Maturing an antibody against 16 kDa phloem protein 1, one variant at a time

The target is 16 kDa phloem protein 1 from Rhodamnia argentea, shown here as a sequence that may be one domain of it.

Target sequence: MPILMTEGILEVLLVNAEGIQHPHLIWKPTYYLIAECGAHVHRTKISSGKDDKAWWNEKFAFELQPSDFRNSTHLKIRIKKSGFFSQGTFAGETIIYLGGIFSEGLDRGSLEVEPAPYNVVLEDNTYRGQITLGLKFIANVCTNLK

Starting antibody, heavy-chain and light-chain variable domains, each numbered sequentially from its first residue: VH: QVQLQESGPGLVAPSQSLSITCTVSGFPLTISDVNWVRQPPGKGLEWLGMIRISGSTDYNSALKSRLSISKDNSKSQVFLKMNSLHTDDTARYYCARDFDSSLAYWGQGTTLTVSS VL: DIVLTQSPASLSASVGETVTITCRASGNVEFFLAWYQQKQGKSPQLLVYYASKLADGVPSRFSGSGSGTQYSLKINSLQPDDFGSYYCQHDNGYPFTFGGGTKLEIK

Modelled complex:
């Protein structure tokens, strides 16, 4: 029987985003995110507005296999507008590279990166937007092969 | 290995309440959302609701006034409660782990019969 | 709420044939569309998620496609094990909903 290879869990704490609204909007849109790591995909709940920011305070996780550590070295986040006439239209994008988090987390058993802002490319190709999120990688999760 | 197992009363009278427990193993409830789905005999699947890692919930809009989903992370249990049962609530009830925005792991389900 | 309309409701086919099942959404589901297989007396099993991604262990003769409001599941070279019921499901906003199902029977 093959011995189980170590898998890992990538946890994402999505806090908020700012600077992603189109200037001069009469109404403030809400947003959702599509987060992708290799073949893994997650759609977040709709944000709420407060203090000129879009808030989620949502935690989600990806269960990763060893091939994910080799081939899926980034977390791609697309921000989409939510609304009757704007549903699903692009609002911003960011790519977070995970290679260092995976390698150090595998060595240490886990690695946690506190919430921090990441620059977001917007619809007009500026980098003025930011998304604040935290990351935690937990390695050496034992699972049985089928 | 990931497992979900539903446990419920089997038979309940109309107007009473249903309580079903989903016990999970192979993953902690702190890293996954859990959904509830039912299937009346000979009919299709109907989504009932879900509970997120955070404990926040969403429900089928047609059933929302009668449903409550909660969980106990330390016991690895998710609970479905439905009030004011009708005979139309007779169905097999499933819990399922949400994974990659889809229901990749399902329990075997438990049958509820609502009959006087 | 988004309503999913599956067609056909039932389908008879022979082993070796290719079949296509469709799922039409009343609103844009943005690829958040999954397909499940259910054999009689068993729990549903995930086949396809995010419109076109195969779940682990699903044979490559299954494929999903589509965008917007129109999605399809294609089964090439039907095998005896493929007969059963098929459901589409969206998860682009709440509530999630299932299609009415398609029963695939041996001819």
């Amino acid at each position: 029987m093959p011995i189980l290879m170590t898998e890992g869990i990538l946890e994402v704490l999505l806090v908020n985003a700012e600077g992603i609204q189109h200037p001069h909007l009469i109404w403030k849109p809400t947003y959702y995110l599509i987060a992708e790591c290799g073949a893994h995909v997650h759609r977040t709940k709709i944000s709420s507005g407060k203090d000129d920011k879009a808030w989620w305070n949502e935690k989600f996780a990806f269960e990763l296999q060893p091939s994910d550590f080799r081939n899926s070295t980034h977390l791609k986040i697309r921000i989409k507008k939510s609304g009757f006439f704007s549903q699903g239209t692009f609002a911003g994008e960011t790519i977070i590279y995970l290679g260092g988090i995976f390698s150090e987390g595998l060595d240490r058993g886990s690695l946690e990166v506190e919430p921090a802002p990441y620059n977001v490319v917007l619809e007009d190709n500026t980098y003025r937007g930011q998304i604040t999120l935290g990351l935690k990688f937990i390695a050496n999760v034992c699972t049985n092969l089928k | 290995q990931v497992q979900l197992q539903e446990s419920g009363p089997g038979l309940v009278a109309p107007s009473q309440s249903l309580s079903i427990t989903c016990t999970v193993s192979g993953f902690p409830l702190t890293i996954s959302d859990v959904n509830w789905v039912r299937q009346p005999p000979g009919k299709g699947l109907e989504w009932l609701g879900m509970i997120r890692i955070s404990g926040s919930t969403d429900y089928n809009s047609a059933l929302k006034s009668r449903l409550s989903i909660s969980k106990d992370n330390s016991k690895s249990q998710v609970f479905l409660k439905m009030n004011s049962l009708h005979t139309d609530d007779t169905a097999r009830y499933y819990c399922a782990r949400d994974f990659d925005s889809s229901l990749a792991y399902w329990g075997q389900g438990t049958t509820l019969t609502v009959s006087s | 709420d988004i309503v999913l309309t599956q067609s056909p409701a039932s389908l008879s086919a022979s082993v070796g044939e290719t079949v296509t099942i469709t799922c039409r959404a009343s609103g844009n589901v943005e690829f958040f569309l999954a397909w499940y297989q259910q054999k009689q007396g068993k729990s549903p099993q995930l086949l396809v998620y995010y419109a076109s991604k195969l779940a682990d262990g699903v044979p490559s003769r299954f494929s999903g496609s589509g965008s917007g409001t129109q999605y399809s599941l294609k089964i090439n070279s039907l095998q005896p094990d493929d007969f059963g019921s098929y459901y589409c499901q969206h998860d682009n906003g709440y509530p999630f909903t299932f299609g009415g199902g398609t029963k695939l029977e041996i001819k």

Every structure and every binding outcome described here was computed; nothing was measured.

The first variant, built on the starting antibody as the incumbent, carried three replacements: heavy-chain Ile53Leu in CDR-H2, heavy-chain Ser101Phe in CDR-H3 and light-chain Gly93Glu in CDR-L3. It was predicted to bind far more weakly, so the incumbent stayed. Before the change, Ile53 lay against target Lys59 and Phe60, Ser101 hydrogen-bonded to the backbone of target Arg43, and Gly93 sat only at the edge of Arg43. The variant had no dependable modelled placement, so its new contacts cannot be read. The large, rigid ring of Phe101 may have been hard to fit where a small serine had been, but the three changes were not separated.

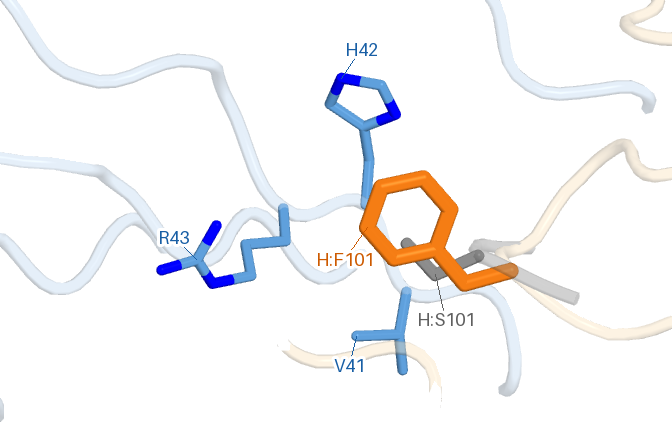
Heavy-chain Ser101Phe near target Val41, His42 and Arg43, with the old side chain in gray, the new one in orange and the target in blue. In every panel, a dashed line is a polar contact in that particular model; the text counts only contacts that most of the models share.

The second variant paired heavy-chain Ile53Leu with heavy-chain Ser101Met. The modelled interface came out about even with the incumbent, which was kept. Leu53 held the same contacts with target Lys59 and Phe60, as might be expected of a side chain equally greasy and similar in size. Met101 gave up serine's hydrogen bond to the Arg43 backbone and instead rested against target His42 and Arg43. Leu53 therefore seems an unlikely sole cause of the first variant's weakness.

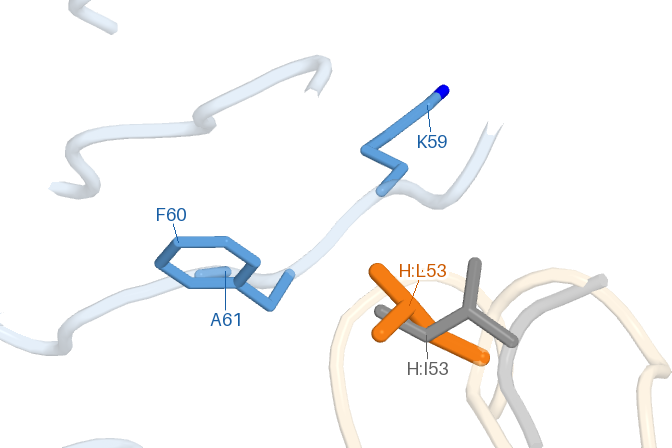
Heavy-chain Ile53Leu beside target Lys59, Phe60 and Ala61.

The third variant moved to the light chain, with Glu30Phe in CDR-L1 and Tyr50Arg in CDR-L2. It was expected to be a much weaker binder, and the incumbent remained. Glu30 had hydrogen-bonded to target Tyr32 and formed a salt bridge with target Lys80, while Tyr50 had covered target Val41 and hydrogen-bonded to target Arg78. No reliable pose emerged for the variant. Charge offers a likely reason: Phe30 cannot pair with Lys80, and Arg50 brings a positive charge towards Arg78. Either replacement could be responsible.

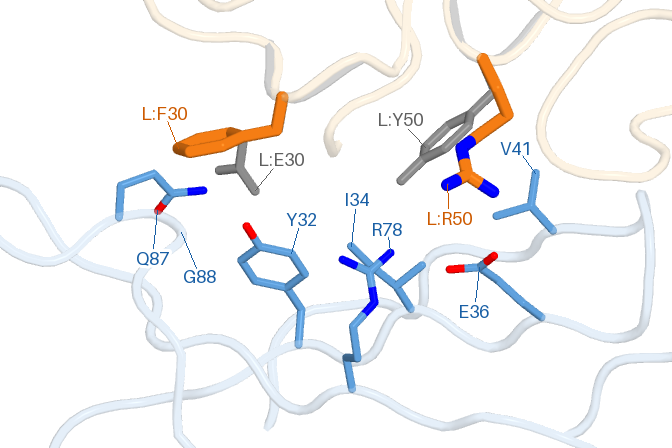
Light-chain Glu30Phe and Tyr50Arg, laid onto the earlier design's pose, near target Tyr32, Val41 and Arg78.

In the fourth variant, heavy-chain Ser101Arg was combined with light-chain Glu30Leu. The modelled interface deteriorated badly, and the incumbent was retained. The placement was again too uncertain to show what replaced Ser101's hydrogen bond to the Arg43 backbone or Glu30's links to target Tyr32 and Lys80. Leucine, like phenylalanine, has no charge to offer Lys80, which may have contributed, although the part played by Arg101 is unknown.

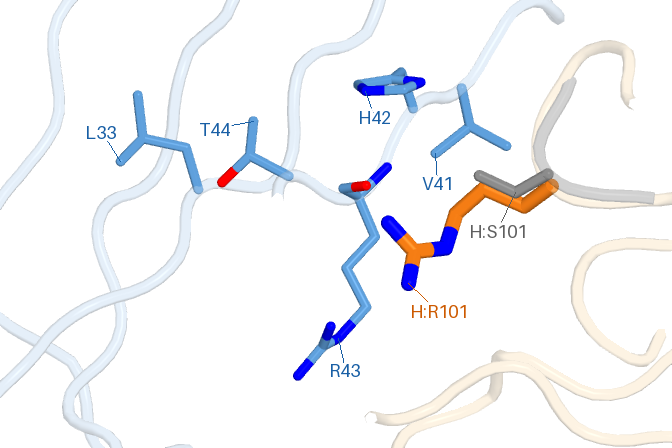
Heavy-chain Ser101Arg, laid onto the earlier design's pose, near target Val41, His42 and Arg43.

The fifth variant joined heavy-chain Ser101Trp to light-chain Tyr50Phe. It was predicted to bind far more weakly, leaving the incumbent in place. Phe50 differs from tyrosine only by lacking the hydroxyl group, so it could not have kept the side-chain hydrogen bond to target Arg78. Trp101 is far larger than the serine it replaced. One or both may have hurt, but without a trustworthy pose the contacts cannot decide between them.

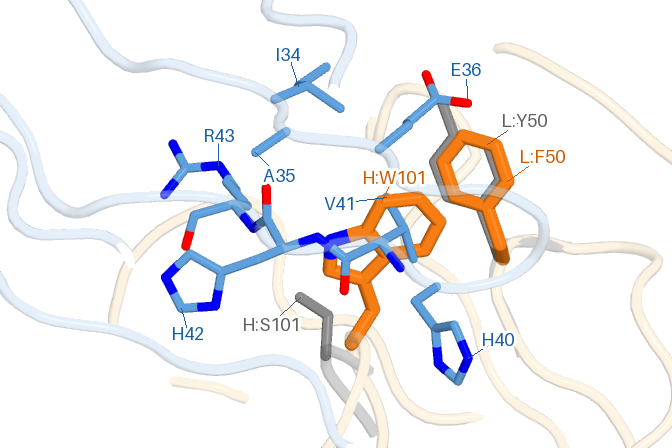
Heavy-chain Ser101Trp and light-chain Tyr50Phe, laid onto the earlier design's pose, near target Val41, His42 and Arg43.

The sixth variant held two heavy-chain replacements, Ile53Tyr in CDR-H2 and Asp100Asn in CDR-H3. A much weaker binder was expected, and the incumbent was not displaced. Ile53 had made a compact, greasy contact with target Lys59 and Phe60; Asp100 had touched target His40 and hydrogen-bonded to it. Tyrosine is bulkier and more polar than isoleucine, which may have suited this spot poorly. The model gave no settled pose, so Asn100 could not be cleared or blamed.

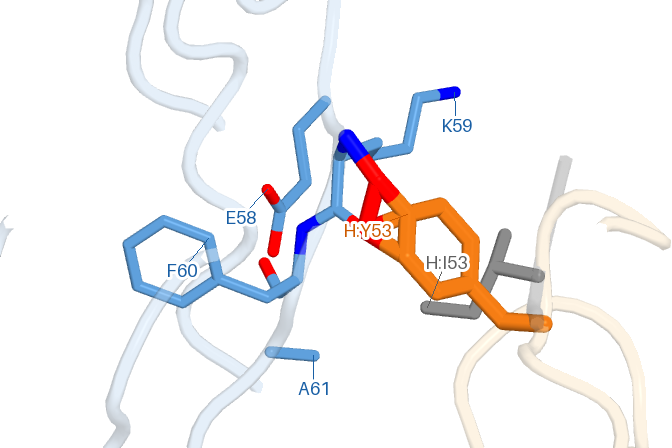
Heavy-chain Ile53Tyr near target Glu58, Lys59, Phe60 and Ala61.

The seventh variant brought together heavy-chain Asp100Ser and light-chain Tyr50Trp. Its modelled interface was far worse than the incumbent's, which therefore carried on. Serine is smaller than aspartate and may not have maintained the contact with target His40. Trp50 is larger than tyrosine and lacks its hydroxyl group, at a position that had served both target Val41 and Arg78. The placement was unreliable, and the two effects could not be separated.

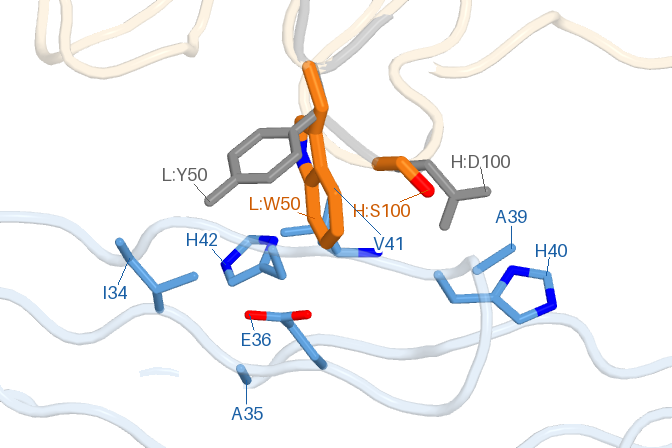
Heavy-chain Asp100Ser and light-chain Tyr50Trp, laid onto the earlier design's pose, near target Ala39, His40 and Val41.

The eighth variant made two replacements in CDR-H3 of the heavy chain, Phe99Lys and Ser101Met. It was predicted to bind more tightly and became the new incumbent. Phe99 had lain against target Glu63, an acidic residue with which a phenyl ring cannot form a salt bridge. Lys99 kept the contact and added that salt bridge, a natural match of opposite charges. Met101 rested on target His42 and Arg43, as it had in the second variant. Because methionine had made little difference there, Lys99 is the likelier source of the gain, though it was not tested alone.

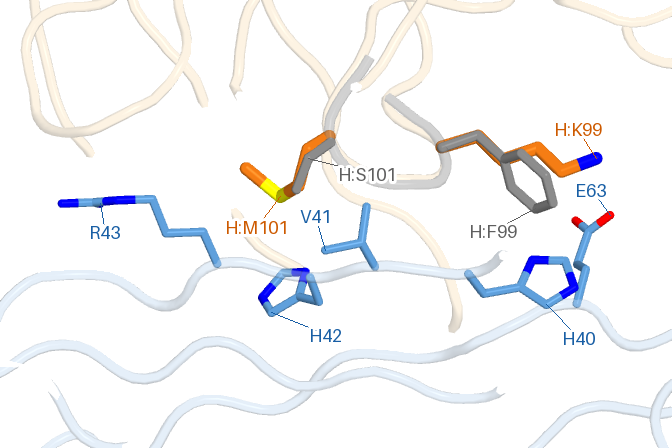
Heavy-chain Phe99Lys and Ser101Met near target His40, His42, Arg43 and Glu63.

The ninth variant, built on that new incumbent, carried heavy-chain Arg52Asp in CDR-H2 and Met101Arg in CDR-H3. The prediction barely distinguished the two designs, so the incumbent stayed. Arg52 had rested against target Lys45 despite their like charges; Asp52 formed a salt bridge with it. Arg101 still touched target His42 but lost the contact with Arg43, perhaps because both are positively charged. A gain at one position may have offset a loss at the other.

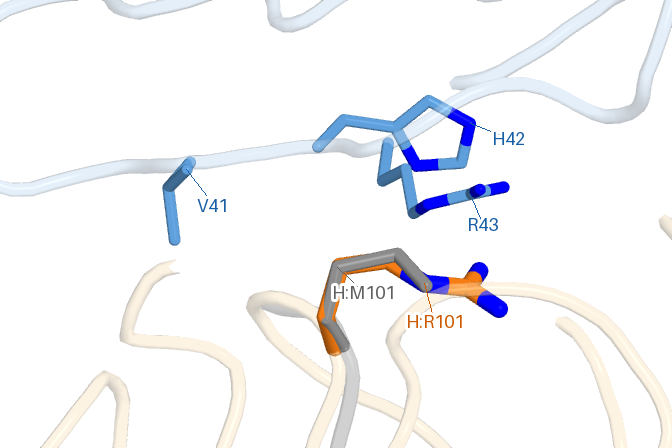
Heavy-chain Met101Arg near target Val41, His42 and Arg43.

The tenth variant combined heavy-chain Ile53Leu and Asp100Asn with light-chain Tyr94Glu in CDR-L3. The modelled interface improved, and this variant became the incumbent. Leu53 preserved the contacts with target Lys59 and Phe60. Asn100 stayed against target His40 but exchanged its hydrogen bond there for one to the backbone of target Val41; asparagine is close to aspartate in size and still polar, so it could plausibly fill the same space. Neither Tyr94 nor Glu94 made a lasting contact with the target. The gain belongs to the set, since nothing isolated its source.

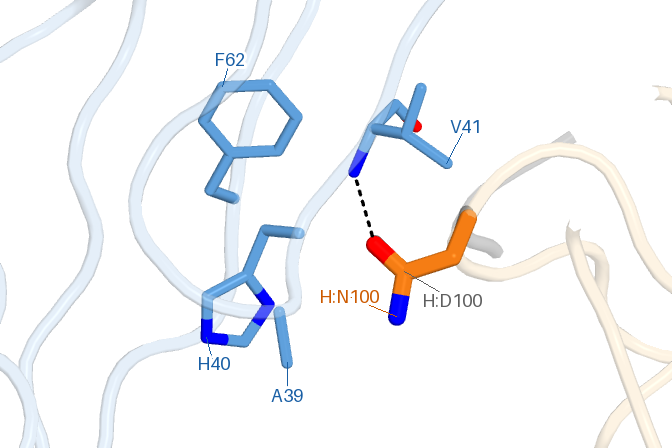
Heavy-chain Asp100Asn near target Ala39, His40, Val41 and Phe62.

The eleventh variant included heavy-chain Leu53Ser, light-chain Tyr50Phe and light-chain Asn92Tyr, the last in CDR-L3. It was expected to be a far weaker binder, and the incumbent held. Ser53 lost target Phe60 and only grazed Lys59, as might follow from swapping a greasy side chain for a small polar one. Phe50 kept Val41 but lost the hydrogen bond to Arg78. Tyr92, in contrast, gained contacts with target Tyr32 and Arg43 and hydrogen bonds to target Tyr32 and Gln87, while light-chain Phe32 lost target Val41. New contacts at one position did not rescue the whole.

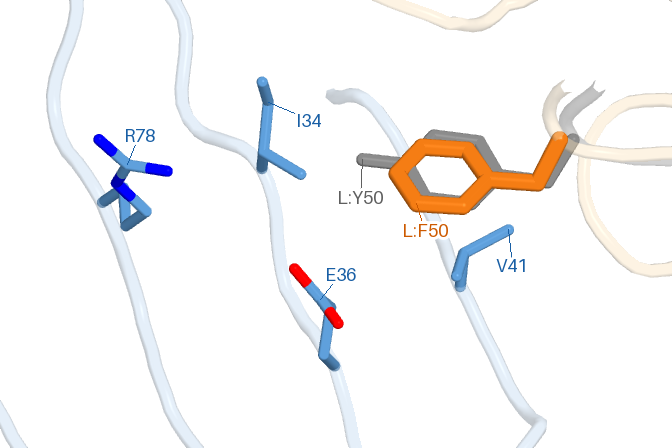
Light-chain Tyr50Phe near target Ile34, Glu36, Val41 and Arg78.

The twelfth variant changed two light-chain residues in CDR-L3, Pro95Ser and Phe96Ile. It was predicted to bind more tightly and took over as the incumbent. None of the old or new side chains had a steady contact with the target. The visible change was next door: light-chain Glu94 now rested against target Lys45 and Ile46 and hydrogen-bonded to the Ile46 backbone. The two replacements may have helped indirectly, by letting an acidic residue reach a basic one, but their separate shares are unknown.

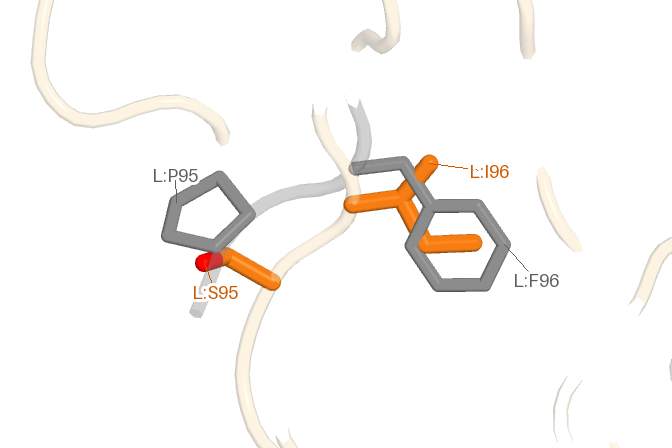
Light-chain Pro95Ser and Phe96Ile, with no target residue close enough to be drawn.

The thirteenth variant paired heavy-chain Ile31Leu in CDR-H1 with light-chain Phe32Tyr in CDR-L1. The modelled interface deteriorated sharply, so the incumbent stayed. Locally, little was lost: Leu31 kept target Ile9 and added Ile138, and light-chain Tyr32 still touched target Ile34, Val41 and Arg43. Elsewhere, heavy-chain Arg52 lost target Lys45, light-chain Glu30 lost its packing against target Tyr32, and light-chain Tyr49 lost its hydrogen bond to the Ala39 backbone. Tyrosine's added hydroxyl may sit poorly in a largely greasy patch, but the contacts do not settle the cause.

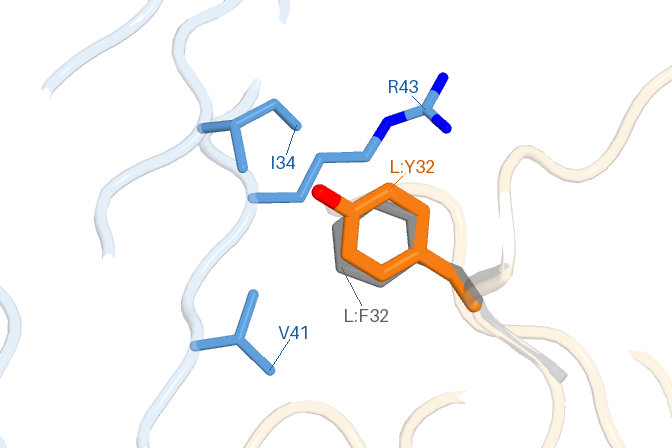
Light-chain Phe32Tyr near target Ile34, Val41 and Arg43.

In the fourteenth variant, heavy-chain Lys99Arg joined light-chain Asn92Gln and Gly93Leu. It was predicted to bind more weakly, and the incumbent was kept. Arg99 hydrogen-bonded to the backbone of target Glu63 in place of lysine's salt bridge. Gln92 lost the hydrogen bond that Asn92's own backbone had made to target Arg43. Leu93 gained firmer contact with target Thr44 and Lys45, yet light-chain Glu94 lost Ile46. These losses, including that of a charge pair, plausibly outweighed the gain, without showing which replacement mattered most.

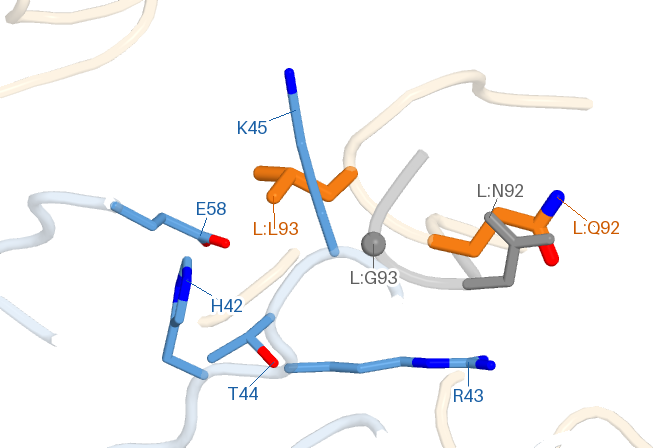
Light-chain Gly93Leu and Asn92Gln near target Arg43, Thr44 and Lys45.

The fifteenth variant carried heavy-chain Arg97Tyr in CDR-H3 and light-chain Asp91Tyr in CDR-L3. Its predicted binding was about the same, so the incumbent remained. Arg97 had formed a salt bridge with target Glu63; Tyr97 replaced it with a hydrogen bond and packing against the same residue. Asp91 had only brushed target Arg43, and Tyr91 had no steady contact. Heavy-chain Asp58 also gained a salt bridge with target Lys45. A polar aromatic residue may thus partly stand in for arginine here, though the other changes cloud the comparison.

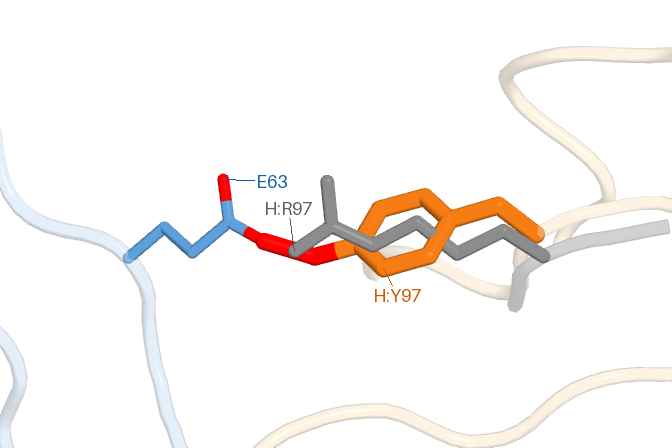
Heavy-chain Arg97Tyr near target Glu63.

The best design overall was the twelfth variant, predicted to be a far stronger binder than the starting antibody. It carried heavy-chain Leu53, Lys99, Asn100 and Met101, and light-chain Glu94, Ser95 and Ile96.

Final antibody, heavy-chain and light-chain variable domains: VH: QVQLQESGPGLVAPSQSLSITCTVSGFPLTISDVNWVRQPPGKGLEWLGMIRLSGSTDYNSALKSRLSISKDNSKSQVFLKMNSLHTDDTARYYCARDKNMSLAYWGQGTTLTVSS VL: DIVLTQSPASLSASVGETVTITCRASGNVEFFLAWYQQKQGKSPQLLVYYASKLADGVPSRFSGSGSGTQYSLKINSLQPDDFGSYYCQHDNGESITFGGGTKLEIK

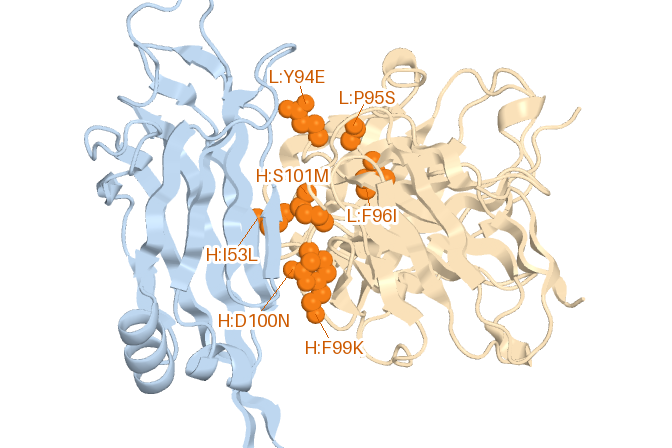
The whole final complex, with the target in pale blue, the antibody in pale orange and the side chains that differ from the start as orange spheres.

Taken together, the predictions favored a binder that matched charge with charge and grease with grease. Target Glu63 called for a basic partner: heavy-chain Arg97 and Lys99 both formed salt bridges with it, and tyrosine at 97 appeared tolerable. Target Lys80 was met by light-chain Glu30, and both variants that replaced this residue with a greasy one fared far worse, though never alone. Near target Lys45 and Ile46, light-chain Glu94 became useful once its neighbors had changed.

Target Lys59 and Phe60 favored a compact, greasy side chain at heavy-chain 53. Leucine and isoleucine both suited, while variants with tyrosine or serine did poorly in company with other changes. At heavy-chain 101, methionine was accepted beside target His42 and Arg43; phenylalanine and tryptophan appeared only in much weaker variants, and arginine gave mixed results. At heavy-chain 100, asparagine belonged to one failed variant and one improved one, so its value seems to depend on its companions.

On the light chain, the predictions favored keeping Tyr50 against target Val41, since every variant that changed it was much weaker, and keeping Phe32 over target Ile34, Val41 and Arg43. Asn92 was also best left alone on this evidence. In each case other replacements were present, so these are cautions rather than proofs. The patterns to avoid were losing the acidic partner of Lys80, placing a small polar residue against Phe60, and judging a replacement by its new contacts alone.